The surface this nanobody covers spans the side of a helix, several strands and the loops around them, mixing charged side chains with nonpolar patches. It belongs to a SnoaL-like protein from Solirubrobacter. The complexes described here are computer models, and every binding outcome is a prediction drawn from them rather than a measurement.

Target sequence: MTNDRVAVATLIARLYELLDEQRFDELDSVYADDAVLRFPNGELRGLTEVTAKARARAEQYPRMQHLNTDLRVEVDGDRAHGRSNHLAIHFEASGKRYDAGLVHHFEAARTAVGWRLVRVTGDLVWST

Starting nanobody: EVQLVESGGGLVQAGGSLRLSCVASGIMFDFTEVAWYRQPPGNERDWVATIEFKHEWVADSVKGRFTVSRDNAKNTLYLQMNSLEPEDTATYYCWDMKSFIWGQGTLVTVSS

The predicted pose of the binder on its target:
């Protein structure tokens, strides 16, 4: 069993724990400073923008839950790639629900302080 | 059937300005995530700007030059493009993430 594969999977799980619990001040523990997020609703570059987007979504959807399943992780030295099915569940303050199903792709790099996500992309499959 | 219709494209000199409109038809335009994309000739569609709830997000390549806004009473999304450069030449599309609906596009040509 490769310790790196487990570390990267744990990193990805921690990301969504932080987002769901709105622990936005801790996102530097999972994202590199220069991380790039690319989703159908935009591209964000750097930890500052990524954190601001997470806070903005929490204003729009005070309650969220992100479920990652079928995660596959491949490690190649100091780089890793991951792929998952992703279900994002959102509630507006009104109680109205919005769900999205995506495929997520992750890139991670080993840094001096451990593994960090350098790229996350999401391909939207469906929404309600 | 829902449709999105862009307008306001045309030929403009470098340094000029244009304002694009995207009007929703067939539904009330109160979506929470609506975006502008552009497709330069012979290239893939690139994200330009998004209005999401109370926030605007703009691609680095157009930051400081383009502004996105909306008027929910008119079911209209706007893209204000200032300080246009030849690299801004593209067909511009509006897109609604929730419905997967794209507009038909409006061509912007920036001459040097």
């Amino acid at each position: 069993m490769t310790n790196d594969r487990v570390a990267v999977a744990t990193l990805i799980a921690r990301l969504y724990e932080l987002l769901d619990e709105q622990r936005f001040d801790e996102l530097d523990s999972v994202y590199a400073d220069d991380a790039v997020l690319r989703f159908p609703n935009g591209e964000l570059r750097g930890l500052t923008e990524v954190t601001a987007k997470a806070r903005a979504r929490a204003e729009q959807y005070p309650r969220m839950q992100h479920l990652n399943t079928d995660l596959r992780v491949e490690v190649d030295g100091d780089r890793a790639h991951g792929r998952s099915n992703h279900l994002a569940i959102h509630f507006e303050a009104s109680g109205k629900r919005y769900d999205a199903g995506l495929v997520h792709h992750f890139e991670a790099a080993r840094t001096a302080v451990g593994w960090r996500l350098v790229r996350v992309t999401g391909d939207l499959v469906w929404s309600t | 059937e829902v449709q999105l219709v862009e307008s306001g494209g045309g030929l403009v000199q470098a340094g000029g300005s244009l304002r694009l409109s995207c009007v929703a038809s067939g539904i009330m335009f109160d979506f929470t995530e609506v975006a502008w994309y552009r497709q330069p000739p012979g290239n893939e569609r690139d994200w330009v700007a998004t209005i999401e709830f109370k926030h605007e997000w703009v691609a680095d390549s157009v930051k400081g030059r383009f502004t996105v806004s909306r008027d929910n009473a008119k079911n209209t999304l706007y893209l204000q493009m200032n300080s246009l450069e030849p690299e801004d030449t593209a067909t511009y599309y509006c897109w609604d993430m929730k419905s997967f609906i794209w507009g038909q596009g409006t061509l912007v040509t920036v001459s040097s």

Residues are numbered sequentially along each chain, not by an antibody scheme. Mutations are always in the binder. Each trial is made on the working design, the best so far, and compared with it.

## Trial 1: positions 50 and 55

What does Thr50→Leu/His55→Trp do in CDR2?

Result: Predicted affinity decreases sharply. The binder's Thr50 hydrogen-bonds to the backbone of target Asn41, while its His55 rests on target Ala56 and hydrogen-bonds to Glu59. The variant cannot be placed reliably on the target. Lost polar contacts or added bulk could be responsible, at either position.

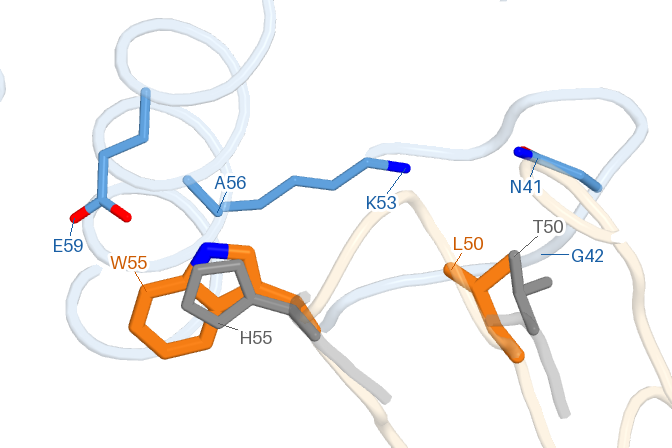
Thr50→Leu/His55→Trp near target Asn41, Ala56 and Glu59, with old side chains in gray, new ones in orange and target residues in blue. Throughout, dashed lines are the polar contacts of just the one model drawn; only those that persist from model to model count as bonds in the text.

## Trial 2: position 98

How does Lys98→Trp in CDR3 fare?

Result: The variant is expected to be a much weaker binder. The lysine lies against target Tyr98, and its backbone hydrogen-bonds to target Ser127. With tryptophan, no dependable binding arrangement emerges, perhaps because a rigid double ring fits poorly where a flexible chain lay.

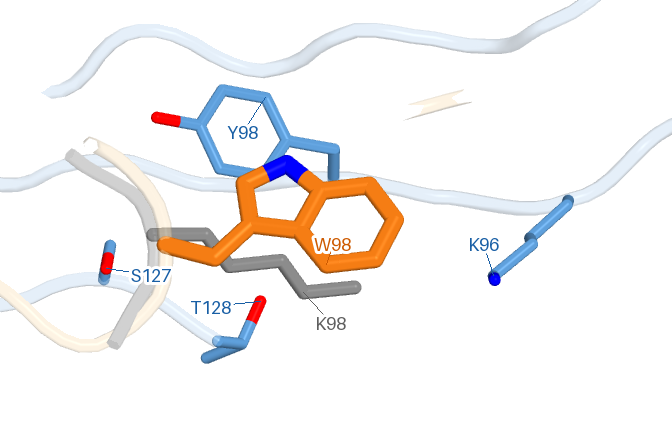
Lys98→Trp, laid onto the earlier design's pose, near target Tyr98 and Ser127.

## Trial 3: position 29

What follows from Phe29→Asp in CDR1?

Result: Predicted affinity increases. The phenylalanine has no lasting contact with the target, whereas aspartate forms a salt bridge with target Lys96. That charge pairing plausibly outweighs the contact lost between binder Phe53 and target Glu59. Phe29→Asp joins the working design.

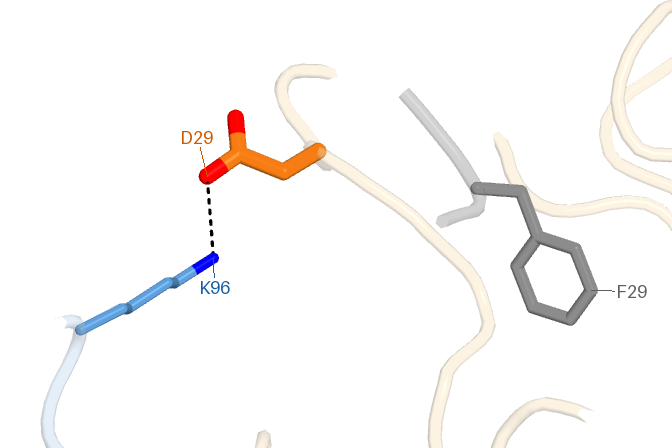
Phe29→Asp beside target Lys96, with the earlier binder laid onto the variant's pose.

## Trial 4: positions 53 and 98

What happens with Phe53→Leu in CDR2 and Lys98→Tyr in CDR3?

Result: There is a large predicted loss. In the working design, binder Lys98 now also forms a salt bridge with target Glu92 and a hydrogen bond with Tyr61. Tyrosine keeps the contacts with target Tyr98 and Ser127 but makes neither of these links. Binder Leu53 touches target Glu59 and Gln60, where phenylalanine reached Gln60, Tyr61 and Glu92. Both mutations thus give up Tyr61 and Glu92, and either may contribute.

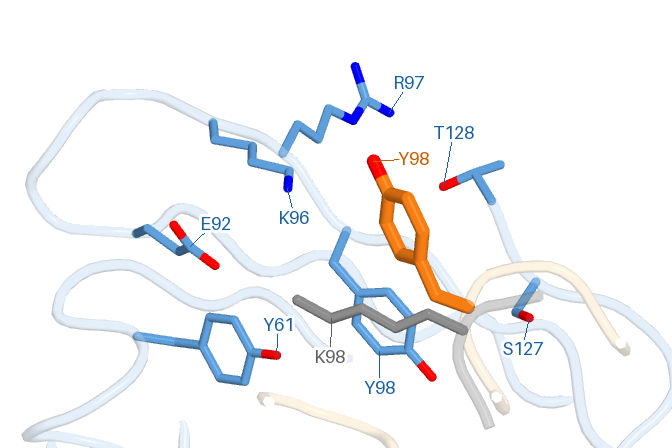
Lys98→Tyr among target Tyr61, Glu92, Tyr98 and Ser127.

## Trial 5: position 98

How does Lys98→Trp behave with Asp29 in place?

Result: Predicted binding is again far weaker. The lysine's links to target Tyr61, Glu92, Tyr98 and Ser127 give way to a complex too uncertain to interpret. Since tryptophan also fares badly in trial 2, before the Glu92 salt bridge appears, shape probably matters as well as charge.

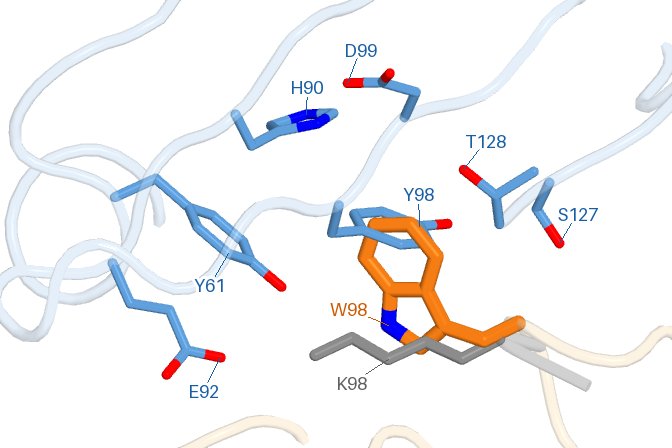
Lys98→Trp, laid onto the earlier design's pose, near target Tyr61, Glu92 and Tyr98.

## Trial 6: position 33

What is the effect of Glu33→Asp in CDR1?

Result: Predicted affinity is essentially unchanged. Glutamate forms a salt bridge with target Arg57 and a hydrogen bond with Tyr61, while the shorter aspartate hydrogen-bonds to Gln60 instead. Elsewhere, binder Phe53 regains target Glu59, but binder Asp30 comes near the like-charged target Glu92. The Arg57 bridge from this position appears dispensable here. The working design keeps Glu33.

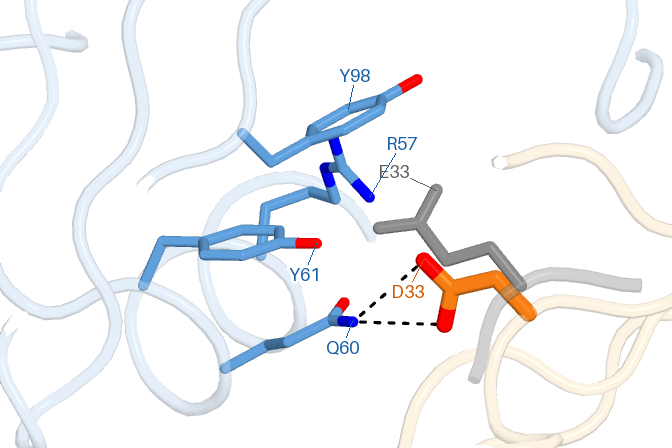
Glu33→Asp near target Arg57, Gln60 and Tyr61.

## Trial 7: positions 98 and 100

What does Lys98→Tyr/Phe100→Leu do in CDR3?

Result: The variant is predicted to bind worse. The new tyrosine still lies against target Tyr98 but lacks the lysine's bonds to Tyr61, Glu92 and Ser127. Binder Leu100 only grazes target Leu124, on which phenylalanine rested. The missing polar bonds are a plausible cause, though the two mutations are not separated.

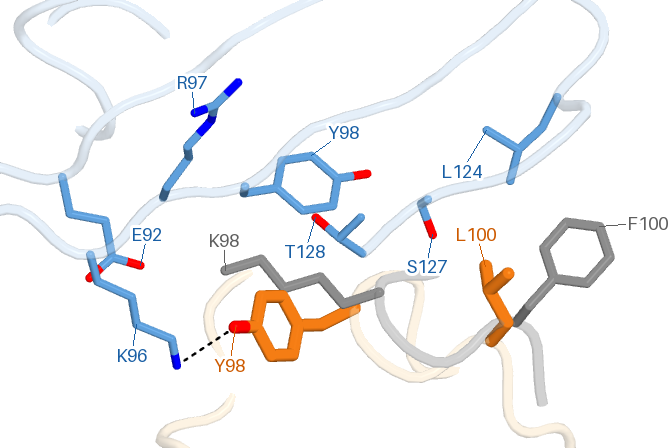
Lys98→Tyr/Phe100→Leu near target Glu92, Tyr98, Leu124 and Ser127.

## Trial 8: positions 31 and 100

How does Phe31→Asn/Phe100→Asn, spanning CDR1 and CDR3, fare?

Result: The pair gives a predicted gain. Binder Phe31 has no consistent partner, but Asn31 sits against target Glu92 and hydrogen-bonds to it, as an amide readily can with a carboxylate. Binder Asn100 hardly reaches target Leu124. Binder Glu33 also gains a hydrogen bond to target Gln60, and binder Phe53 touches target Glu59. The new polar contacts may explain the gain, but neither mutation can be credited alone. Both are carried forward.

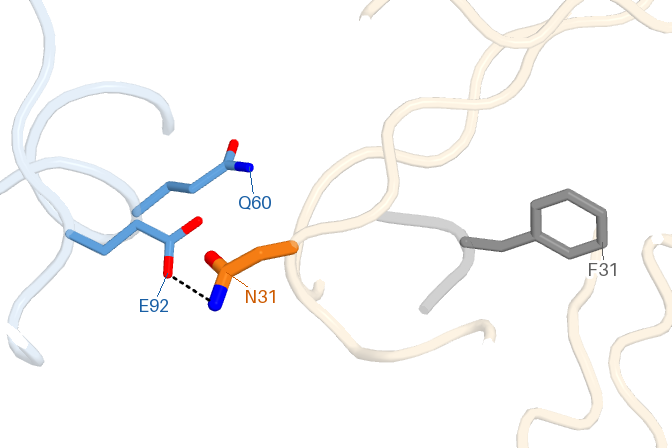
Phe31→Asn near target Gln60 and Glu92, with the earlier binder laid onto the variant's pose.

## Trial 9: position 98

What happens with Lys98→Gly?

Result: Predicted binding is weaker. Glycine retains the backbone hydrogen bond to target Ser127 but has no side chain to meet Tyr61, Glu92 or Tyr98. Binder Glu33, Glu52 and Trp95 lose contacts too. The lysine side chain therefore seems to contribute in its own right.

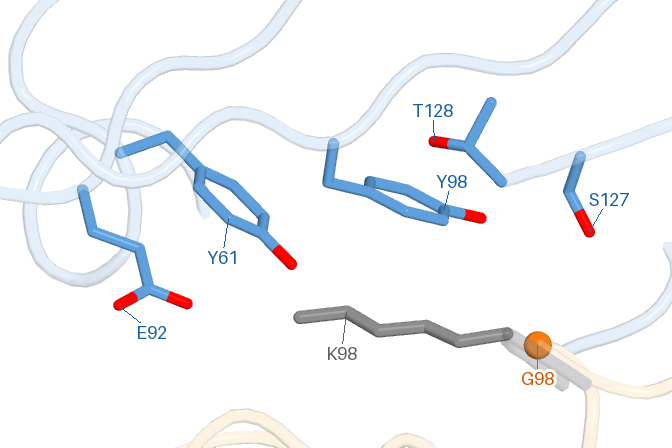
Lys98→Gly near target Tyr61, Glu92, Tyr98 and Ser127.

## Trial 10: positions 31 and 57

What follows from Asn31→Thr in CDR1 and Trp57→Gln in CDR2?

Result: Predicted affinity decreases greatly. Binder Thr31 still touches target Glu92, but without the hydrogen bond. Binder Trp57 covers target Leu44, Ala52 and Lys53, and glutamine trades all this for a hydrogen bond to the backbone of Glu43. Binder His55 also loses its bond to target Glu59. Uncovering the largely nonpolar patch is likely costly, though position 31 may share the blame.

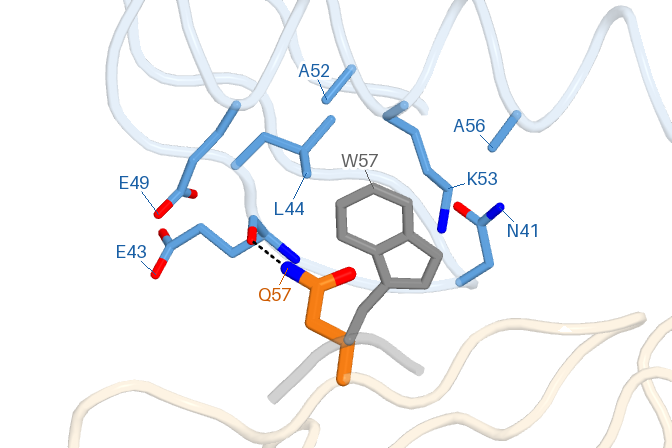
Trp57→Gln near target Glu43, Leu44, Ala52 and Lys53.

## Trial 11: positions 31 and 100

What is the effect of Asn31→Pro/Asn100→His?

Result: This is expected to be a weaker binder. Proline leans on target Gln60 and Glu92 but cannot donate the hydrogen bond that asparagine did, and it restricts the loop's backbone. Histidine makes fuller contact with target Leu124. Any benefit there is apparently outweighed, possibly by the change at binder position 31.

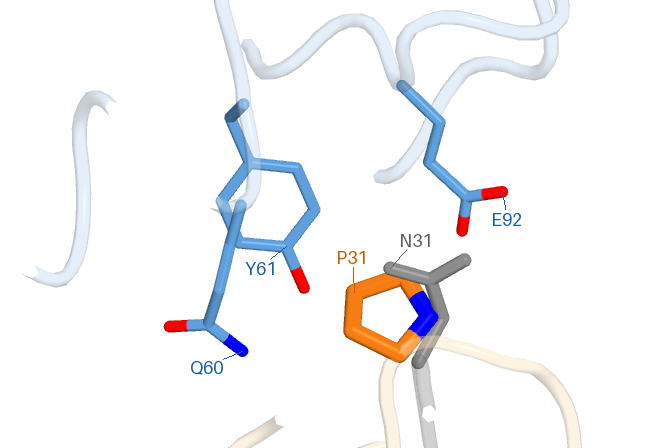
Asn31→Pro near target Gln60, Tyr61 and Glu92.

## Trial 12: positions 33 and 50

How does Glu33→Tyr/Thr50→Ile fare?

Result: The variant is predicted to bind far worse. In the working design, Glu33 bonds to target Arg57, Gln60 and Tyr61, and Thr50 to the backbone of target Asn41. The variant's placement is too uncertain to yield new contacts. As in trial 1, a larger, nonpolar residue replaces the threonine, which casts suspicion on that change without isolating it.

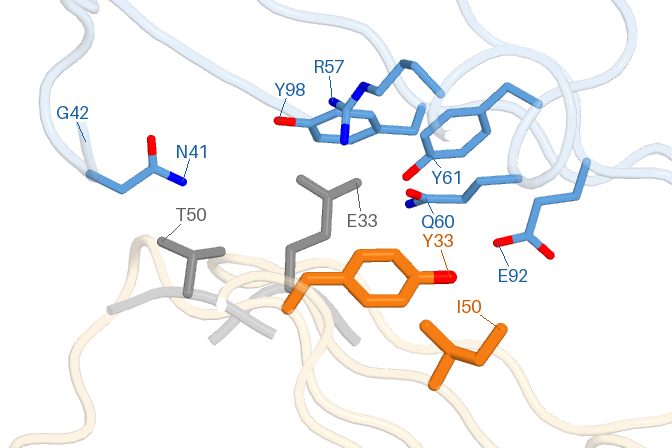
Glu33→Tyr/Thr50→Ile near target Asn41, Arg57, Gln60 and Tyr61.

## Trial 13: positions 52 and 57

What does Glu52→Met/Trp57→Ser do in CDR2?

Result: The predicted loss is large. Binder Glu52 forms salt bridges with target Lys53 and Arg57 and a hydrogen bond with Asn41. Uncharged methionine merely lies against the two basic residues. Serine keeps none of the tryptophan's contacts with target Leu44, Ala52 and Lys53. Charge pairing and nonpolar burial go together, so their costs cannot be told apart.

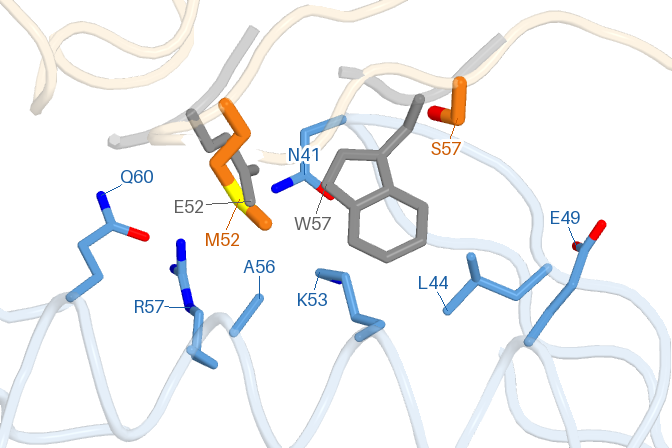
Glu52→Met/Trp57→Ser near target Asn41, Leu44, Lys53 and Arg57.

## Trial 14: position 57

What happens with Trp57→Asn?

Result: Predicted binding is much weaker. Like glutamine, asparagine hydrogen-bonds to the backbone of target Glu43 and leaves Leu44, Ala52 and Lys53 uncovered. This single mutation shows that replacing the tryptophan is enough for a large predicted loss. The bond from binder His55 to target Glu59 disappears with every replacement of Trp57, suggesting that the ring also helps seat CDR2.

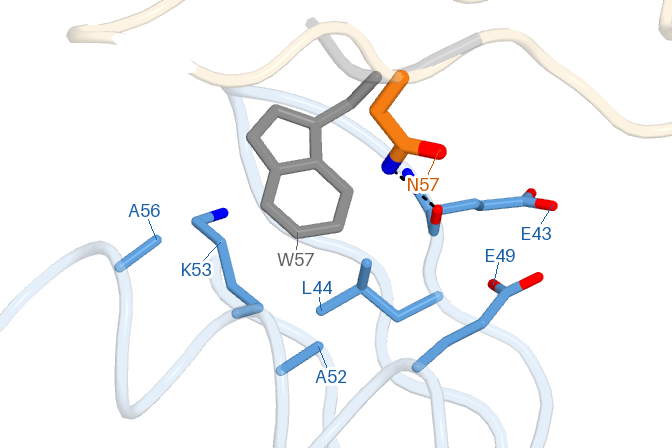
Trp57→Asn near target Glu43, Leu44, Ala52 and Lys53.

## Trial 15: positions 33 and 100

What follows from Glu33→Gln/Asn100→Trp?

Result: Predicted affinity decreases. Glutamine hydrogen-bonds to target Tyr98 in place of glutamate's links to Arg57, Gln60 and Tyr61. Tryptophan settles against target Leu124 and Val125, while binder Trp95 loses Leu124 and binder Lys98 loses target Tyr61. Aspartate gives up the Arg57 bridge without a predicted penalty in trial 6, so the wider rearrangement may matter more than that bridge.

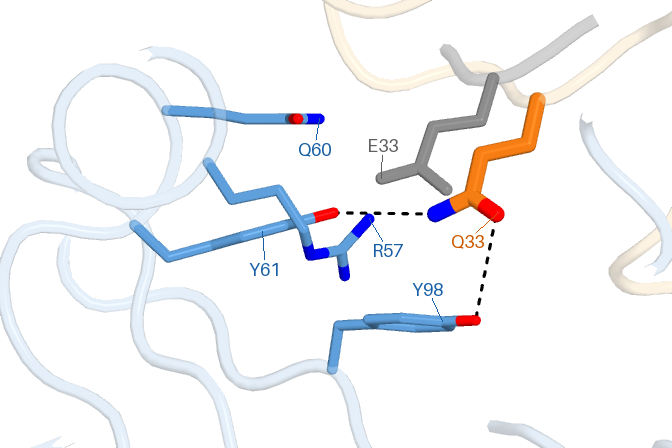
Glu33→Gln near target Arg57, Gln60, Tyr61 and Tyr98.

## Trial 16: position 53

What is the effect of Phe53→Trp?

Result: Predicted binding stays about the same. Both rings rest on target Glu59 and Gln60, so the larger one seems to fit without finding a new partner. The working design retains Phe53.

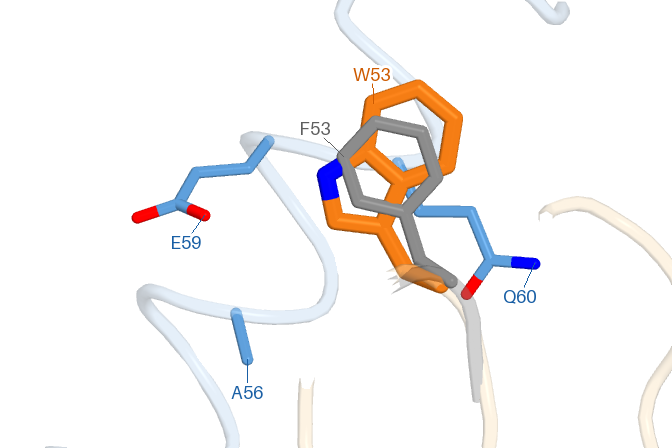
Phe53→Trp near target Ala56, Glu59 and Gln60.

## Trial 17: positions 53 and 98

How does Phe53→Pro/Lys98→Ser fare?

Result: The variant is expected to be a far weaker binder. Proline touches target Gln60 but no longer Glu59. Serine keeps target Tyr98 and Ser127 but loses Tyr61 and Glu92, and hydrogen bonds from binder Glu33 and Glu52 shift or vanish. The predicted loss exceeds that of Lys98→Gly, so proline may add to it by distorting CDR2.

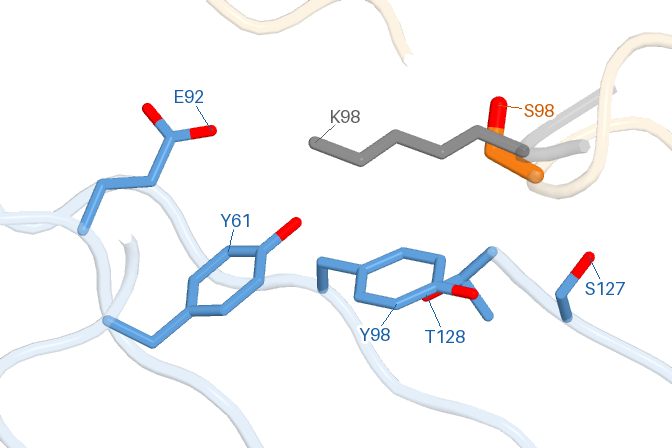
Lys98→Ser near target Tyr61, Glu92, Tyr98 and Ser127.

## The final design

The best design overall comes from trial 8 and carries Phe29→Asp/Phe31→Asn/Phe100→Asn. It is predicted to bind far better than the starting nanobody, with moderate confidence in the modeled interface.

Final sequence: EVQLVESGGGLVQAGGSLRLSCVASGIMDDNTEVAWYRQPPGNERDWVATIEFKHEWVADSVKGRFTVSRDNAKNTLYLQMNSLEPEDTATYYCWDMKSNIWGQGTLVTVSS

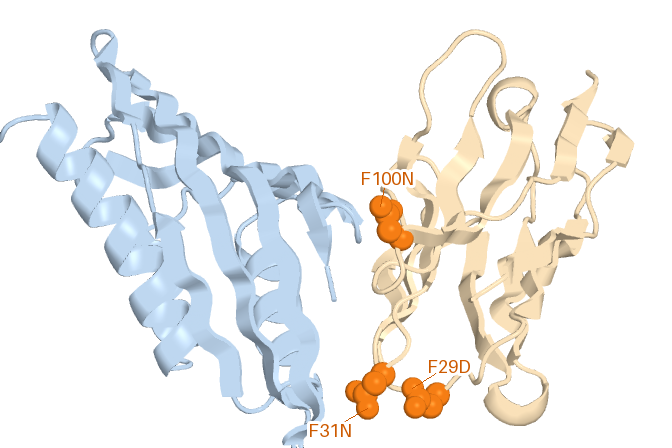
The whole final complex, with the target in pale blue, the binder in pale orange and side chains that differ from the start as orange spheres.

## What this target wants

The predictions most clearly favor two binder residues: Trp57, a broad ring over target Leu44, Ala52 and Lys53, and Lys98, a long, positive side chain that lies along target Tyr98 and reaches Tyr61 and Glu92.

Around them, the models favor polar partners. Binder Glu52 faces target Lys53 and Arg57, Asn31 bonds to target Glu92, Thr50 to target Asn41, and His55 to target Glu59, although these positions are only changed in pairs. Binder position 33 accepts either acid, and position 53 either phenylalanine or tryptophan. Aspartate is preferred to phenylalanine at binder position 29, though its bridge to target Lys96 is not among the final contacts. Binder position 100 does not appear to need a large ring.

The binder's Tyr37, Trp47, Trp95 and Met97 meet the target's Pro40–Glu43 stretch, and its Asp60 and Lys63 pair with target Arg45 and Glu49, but none of these is tested.

The predictions argue against smaller polar residues at binder position 57, against replacing Lys98 with a ring or a very short residue, and against trading the polar contacts of CDR1 and CDR2 for nonpolar bulk.